# Mutating a helical minibinder against a fungal PNPLA domain

The surface covered by this binder lay mostly along a helical stretch of a PNPLA domain-containing protein from the Pleosporales. It ran from a largely hydrophobic patch, past polar and aromatic side chains, to an adjoining strand and loops. The binder, a 92-residue design with three helices, rested mainly its first and third helices against it.

Target sequence: MPGGLRLLSLDGGGVRGLASLYMLRKILSFVGSPKPCDYFDMICGTSTGGLIAIMLGRLEMTVDQCIEAYIRLMDVVFDPKYKKTLPFKVRNGKVQPRYKTEELEQAIKQVITNAGGTSDDRFRGAKNSVCKTVVIALTAESAIPIRFTDYEKDGEHSNFYNEVRIWEVARATSAATSFFAPMKINHAGEPRCFVDAGLGHNNPIEEIYLEAKEKLGKPEIPFDDQIRILVSIGTGKPALQDFGKSVTEVAKSIVRIASETQKTANKFYEMHQELADRDGYFRLNPPDLSEVLLDEASKKNIIASRSEAYGNDPETKNILRRWVAAAGNEQSVLTLAVVDDFS

Starting binder: MEEVRRRLRELMKRNEEILEEIEKLVENMEPEDYPEIIKVAERAIASHEEALDIMYNNPEAVLQQVVEYTEMVLEAMQKLKKFLEEEIAKRQ

Predicted structure:
Amino acid sequence: MPGGLRLLSLDGGGVRGLASLYMLRKILSFVGSPKPCDYFDMICGTSTGGLIAIMLGRLEMTVDQCIEAYIRLMDVVFDPKYKKTLPFKVRNGKVQPRYKTEELEQAIKQVITNAGGTSDDRFRGAKNSVCKTVVIALTAESAIPIRFTDYEKDGEHSNFYNEVRIWEVARATSAATSFFAPMKINHAGEPRCFVDAGLGHNNPIEEIYLEAKEKLGKPEIPFDDQIRILVSIGTGKPALQDFGKSVTEVAKSIVRIASETQKTANKFYEMHQELADRDGYFRLNPPDLSEVLLDEASKKNIIASRSEAYGNDPETKNILRRWVAAAGNEQSVLTLAVVDDFS
Amino acid sequence: MEEVRRRLRELMKRNEEILEEIEKLVENMEPEDYPEIIKVAERAIASHEEALDIMYNNPEAVLQQVVEYTEMVLEAMQKLKKFLEEEIAKRQ
């Protein structure tokens, strides 16, 4: 029988993250519209999904509060008056971002204070729920995925992750090179630089699986058997990003991303089929958002209407019926743990 | 169902191998290499289309995320092909 863990994975997608929030609101409405941090044991996101994961998991917002905050954030950050008229400039050998990173930073800090915190609160700070928040970014130097966690991890030899601030994590996961500057963070004498995960890690499903296994898994039981429900919510197909590079660099970028994606597909095919077979895995990904650019905040109404249409599609309704059946029969993780302790 | 899953495993292994081949070809490519890279991309496209046809006709055999990843790789190979074809056209 499956275990009791509830896991939420949130894709990136710029302003299209509204679609993810609308879908999350819909599926949670079938279980009493709890705060996501009171329902999921772990919430993981990358880029826009990382911002949403922070709001839902670390800042403990309701879905409706997150929708409102996200709309205000995107309206401020992608205000047309801040967009540079040239696609980019090269300065000191670097491509310059289209939007002011200071505006993103201040908007994030405002979200934190509106949630009742202080703008400089640590990511690993006090909160009410036991929900674990994971945010994905890449190292700028080697494009290695890094998991920012709002909880301590065993085996860390550096105080860096204990010192990072909520806004720094939000900035690191949102540092899409065409829109914003890379995020430099220096704590505990350890300077580090981060970029947005991009196409290859736009869906953090493998990262949440691995982190949940490491942090929450019992090693004596197959981890797939410990997952009650793994929900993965997309924002539509991500766009490939290649700007101002030589022909060789463009081709290498395309091929590297494709190769990494294929390897991930092959791993998923071998490892997770039984989870889906028992209704333990749900993927919701509205398909009609590919025309909405990542920074097109003015298209919020299109995102809303297409999310509603997707929710009413017959195939999606079938997914939702299976969700209702699976969610309605769950046992709490705490109840299972108590039984094991006394047997 | 096991026969379908076995065929998909074989196709997905082939897909990975084709992408490794393209990876090697683009590493130090010169314009003279573009036609060869396009031909290998066409093999990747055809092989991914074959896998997707099976996946679409057998949705219970594969996670939706695997279908989406396969679609993403197909689109990447189509983009690579189109990009290099445009570069060839620029050379006359």

Every structure and outcome here was computed, and none was measured. At each step, a script mutated the best design so far, called the incumbent, and the result was compared with it.

## 1. E60G

E60G improved the modelled interface and became the incumbent. The binder's Glu60, in the loop before helix 3, had only grazed the target's Gln273 and Asp277. Gly60 formed a backbone hydrogen bond with Gln273, and the binder's Arg9 settled against the target's Tyr269. Glycine's flexibility may have let the loop fit better, and removing an acid near Asp277 may also have helped.

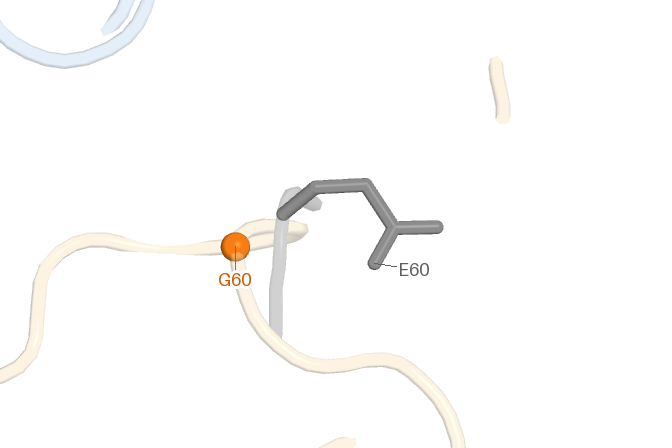
E60G, with the old side chain in gray and the new residue in orange; target residues are blue in these close-ups, though none is near enough to appear here. Dashes in these pictures mark polar contacts in a single prediction; the description keeps to bonds found in a majority of the models.

## 2. R5Y and L80I

Together, R5Y and L80I left the modelled interface about level. In helix 1, Tyr5 traded arginine's salt bridge to the target's Asp277 for a hydrogen bond. In helix 3, Ile80 kept leucine's contact with the target's Ala251 and added Ile254 and Val255. Elsewhere, the binder's Gln65 lost its hydrogen bonds to Asn203 and Arg283. Gains and losses may have cancelled, and neither mutation was kept.

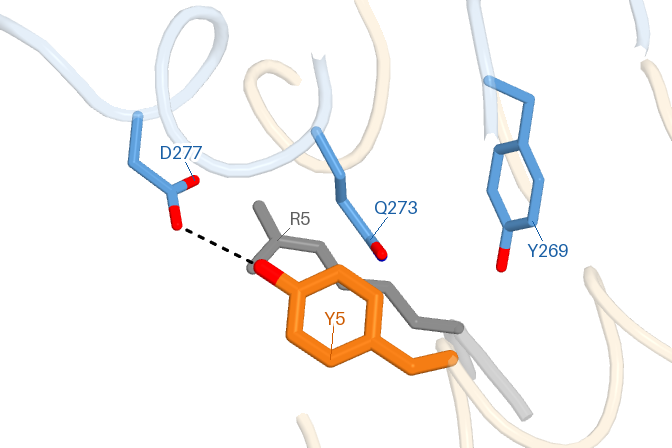
R5Y with the target's Tyr269, Gln273 and Asp277.

## 3. Y69M

Y69M made no appreciable difference to the modelled interface and was dropped. On helix 3, methionine lay against the same target residues as tyrosine had: Thr261, Thr264, Ala265 and Phe268. This suggested that the site needed a sizeable side chain but could do without a ring.

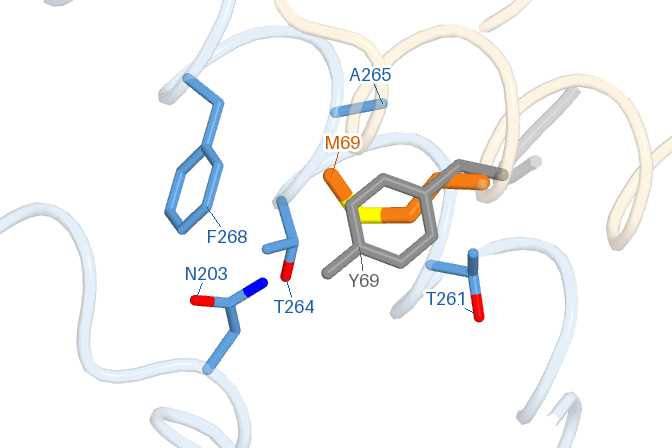
Y69M among the target's Asn203, Thr261, Thr264, Ala265 and Phe268.

## 4. E75D

With E75D, the modelled interface held steady, so the incumbent stayed. Glu75, on helix 3, had only brushed the target's Leu240, and the shorter aspartate found no lasting partner. The binder's Lys79 also lost its hydrogen bond to the Leu240 backbone, apparently at little cost.

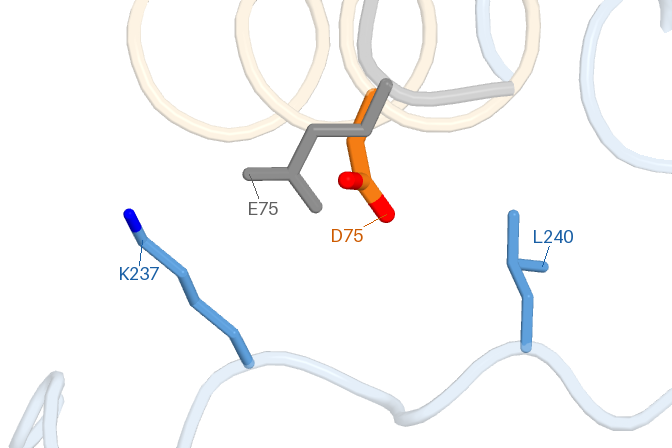
E75D near the target's Lys237 and Leu240.

## 5. R9W and M12Q

The helix 1 pair R9W and M12Q neither improved nor harmed the modelled interface. Trp9 retained arginine's contact with the target's Tyr269, added a backbone hydrogen bond to it and reached Asn266. Gln12 gave up methionine's packing against Ala265, Asn266 and Tyr269 but hydrogen-bonded to Gln262. One mutation may have offset the other; both were set aside.

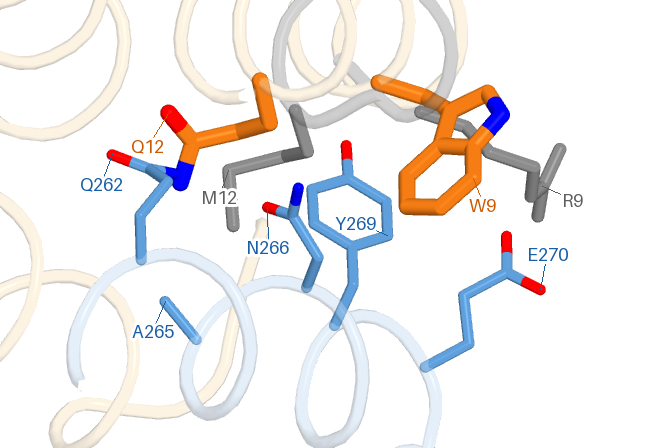
R9W and M12Q with the target's Gln262, Ala265, Asn266, Tyr269 and Glu270.

## 6. L80M

L80M produced a modelled interface on a par with the incumbent's. Methionine shifted this position's contact from the target's Ala251 to Ile254 and Val255. As with isoleucine in step 2, the greasy patch seemed to accept a different hydrophobic shape without rewarding it. Leucine remained.

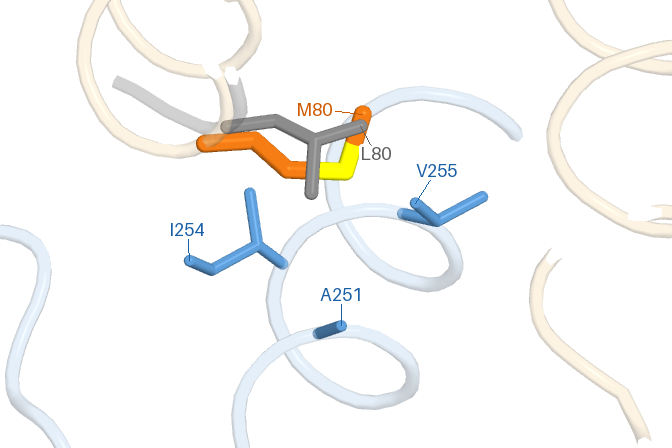
L80M beside the target's Ala251, Ile254 and Val255.

## 7. E68Y

Under E68Y, the modelled interface deteriorated sharply, and the mutation was discarded. Glu68, early in helix 3, had formed a salt bridge with the target's Arg283 and a hydrogen bond with Asn285. Tyrosine merely leaned on Arg283. An uncharged ring was probably a poor substitute for a carboxylate that could engage both residues.

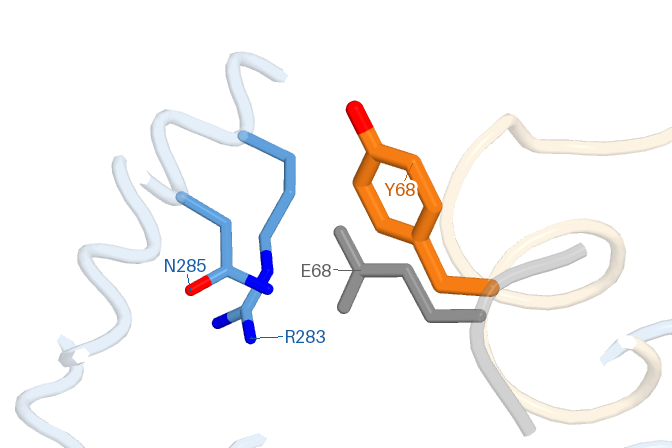
E68Y with the target's Arg283 and Asn285.

## 8. R5Y and V73Y

The modelled interface deteriorated when R5Y was combined with V73Y, so the incumbent stood. Tyr5 lost arginine's salt bridge to the target's Asp277, this time without a replacement bond. On helix 3, Val73 had nestled against the target's Ala258, Thr261 and Gln262. Tyr73 lost Thr261, and several helix 1 contacts disappeared too. Since R5Y had been tolerated in step 2, crowding by Tyr73 was the likelier cause, although it was never tested alone.

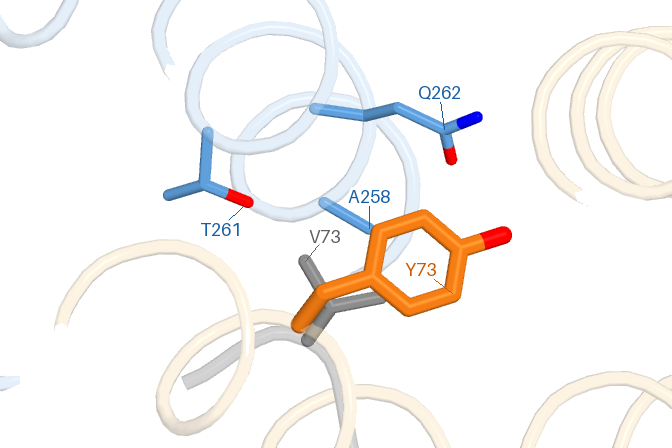
V73Y against the target's Ala258, Thr261 and Gln262.

## 9. E87A

E87A left the modelled interface essentially unchanged and was not adopted. Near the end of helix 3, alanine touched the target's Val247 just as glutamate had. Valine offers no charge to pair with, so the acid had probably contributed little.

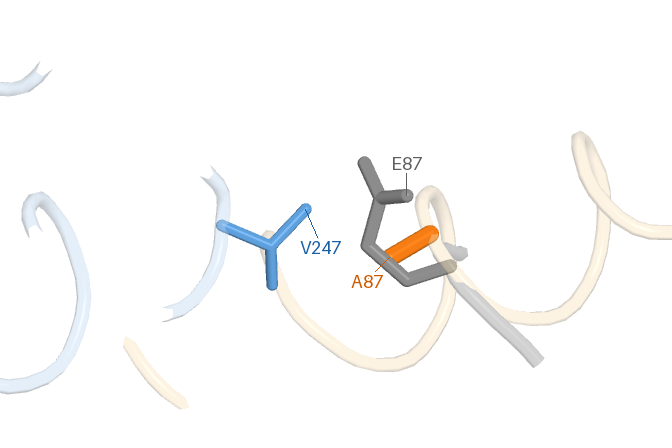
E87A next to the target's Val247.

## 10. L19E

After L19E, the modelled interface was much as before. Leu19, on helix 1, had rested against the target's Ala258 and Gln262, while glutamate kept only Gln262. Replacing a hydrophobic contact with a charge often carries a penalty, and the contacts did not explain its absence here. The incumbent kept leucine.

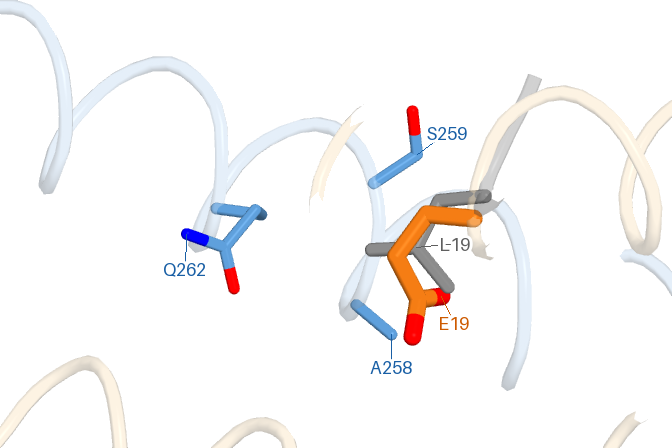
L19E near the target's Ala258, Ser259 and Gln262.

## 11. Q65E

Q65E took over as the incumbent by improving the modelled interface. Near the start of helix 3, Gln65 had hydrogen-bonded to the target's Asn203 and Arg283. Glutamate let go of Asn203, formed a salt bridge with Arg283 and hydrogen-bonded to Tyr281, while staying against Phe268. A second acid beside this arginine plausibly suited its positive charge.

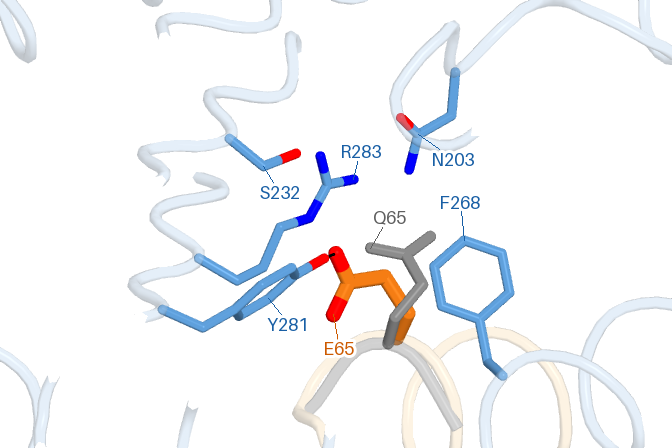
Q65E among the target's Asn203, Ser232, Phe268, Tyr281 and Arg283.

## 12. E68N

E68N caused a large deterioration in the modelled interface and was rejected. The shorter, neutral asparagine lost glutamate's bonds to the target's Arg283 and Asn285 and only skimmed Lys237. The binder's Gly60 also lost its hydrogen bond to Gln273. Polarity alone seemed insufficient at position 68, even with Glu65 available to pair with the arginine.

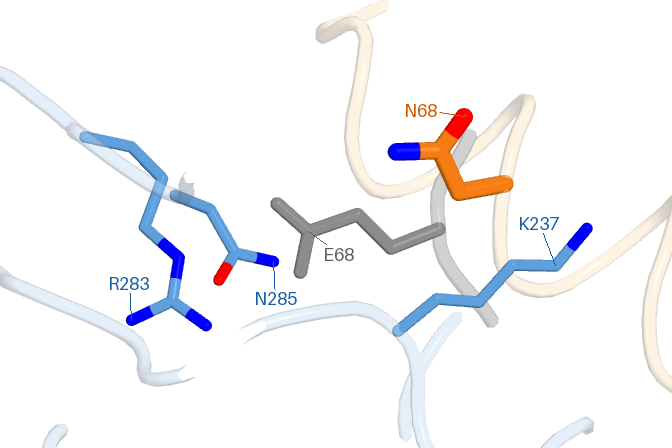
E68N with the target's Lys237, Arg283 and Asn285.

## 13. E23K

The charge reversal E23K had little net effect on the modelled interface and was not retained. On helix 1, lysine still touched the target's Val255, but it lost glutamate's hydrogen bond to Ser259 and sat near the like-charged Lys263. The binder's Glu20 may have compensated, since it picked up a hydrogen bond to Ser259 and a salt bridge to Lys263.

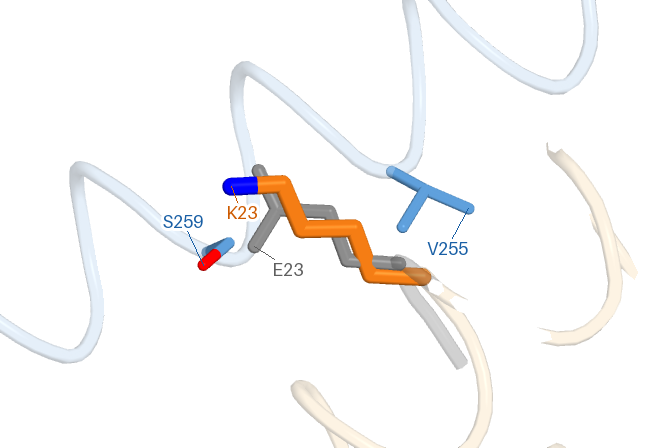
E23K beside the target's Val255 and Ser259.

## 14. V62N and E65Q

V62N and E65Q together improved the modelled interface, giving a new incumbent. In the loop before helix 3, Val62 had lain against the target's Tyr269. Asn62 instead hydrogen-bonded to the backbones of Ala276 and Tyr281, and through its own backbone to Gln273. The restored Gln65 gave up the salt bridge but hydrogen-bonded to both Tyr281 and Arg283.

This design differed from the step 1 incumbent only by V62N, which pointed to asparagine as the useful change. Its amide could satisfy backbone groups that valine's side chain could not. Whether Glu65 would have done better alongside it went untested.

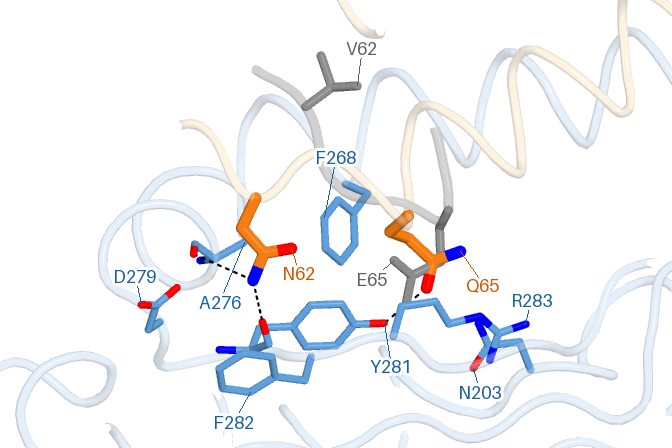
V62N and E65Q with the target's Asn203, Phe268, Ala276, Asp279, Tyr281, Phe282 and Arg283.

## 15. E68K

With E68K, the modelled interface deteriorated badly, and the incumbent was retained. Lysine abandoned the target's Arg283 and Asn285 for a salt bridge with Glu315, and the binder's Asn62 and Gln65 lost their hydrogen bonds to Tyr281. Repulsion from Arg283 may have contributed, but the loss shared by every substitution here was glutamate's pairing with Arg283 and Asn285.

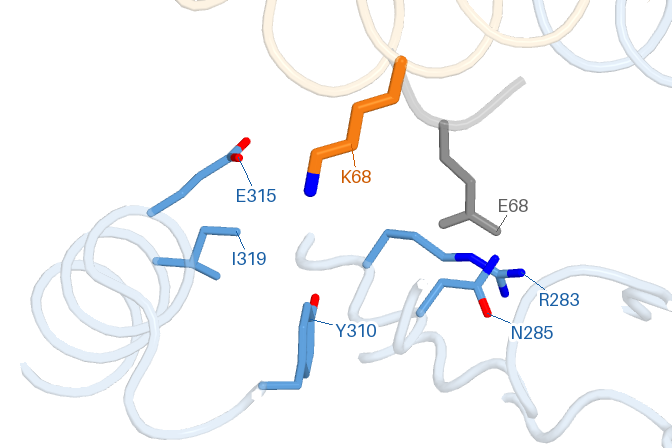
E68K among the target's Arg283, Asn285, Tyr310, Glu315 and Ile319.

## What this target wants from a binder

The best design came from step 14 and carried E60G and V62N, with position 65 back at glutamine. Its modelled interface was confidently predicted and much improved over the start.

Final binder: MEEVRRRLRELMKRNEEILEEIEKLVENMEPEDYPEIIKVAERAIASHEEALDIMYNNPGANLQQVVEYTEMVLEAMQKLKKFLEEEIAKRQ

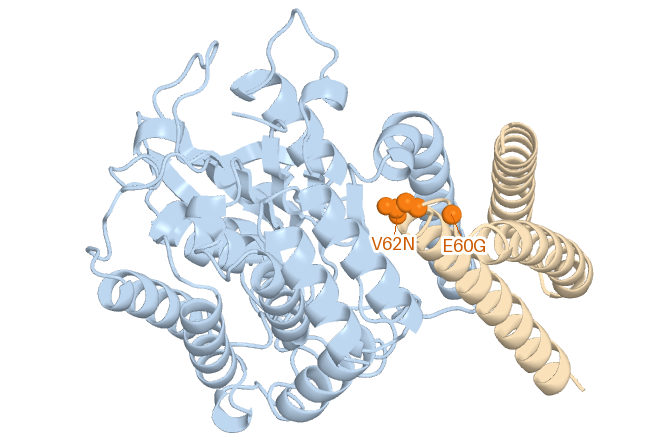
The final complex, with the target in pale blue, the binder in pale orange and the side chains that differ from the start as orange spheres.

Above all, the predictions favored glutamate at binder position 68, facing the target's Arg283 and Asn285. They also favored glycine at 60 and asparagine at 62, letting the loop hydrogen-bond to the target around Gln273, Ala276 and Tyr281. At 65, glutamate was preferred while Val62 was present, and glutamine served in the best design.

Along the target's helical face, the models accepted tyrosine or methionine at binder position 69 and several hydrophobic shapes at 80. The binder's Ile22, Val26, Met29 and Phe83 covered the patch from Val247 to Val255, though they were never varied. Positions 19, 23, 75 and 87 tolerated the substitutions tried.

The predictions argued against aromatic, neutral amide or basic replacements for Glu68 and, less certainly, against a bulky ring in place of the compact Val73.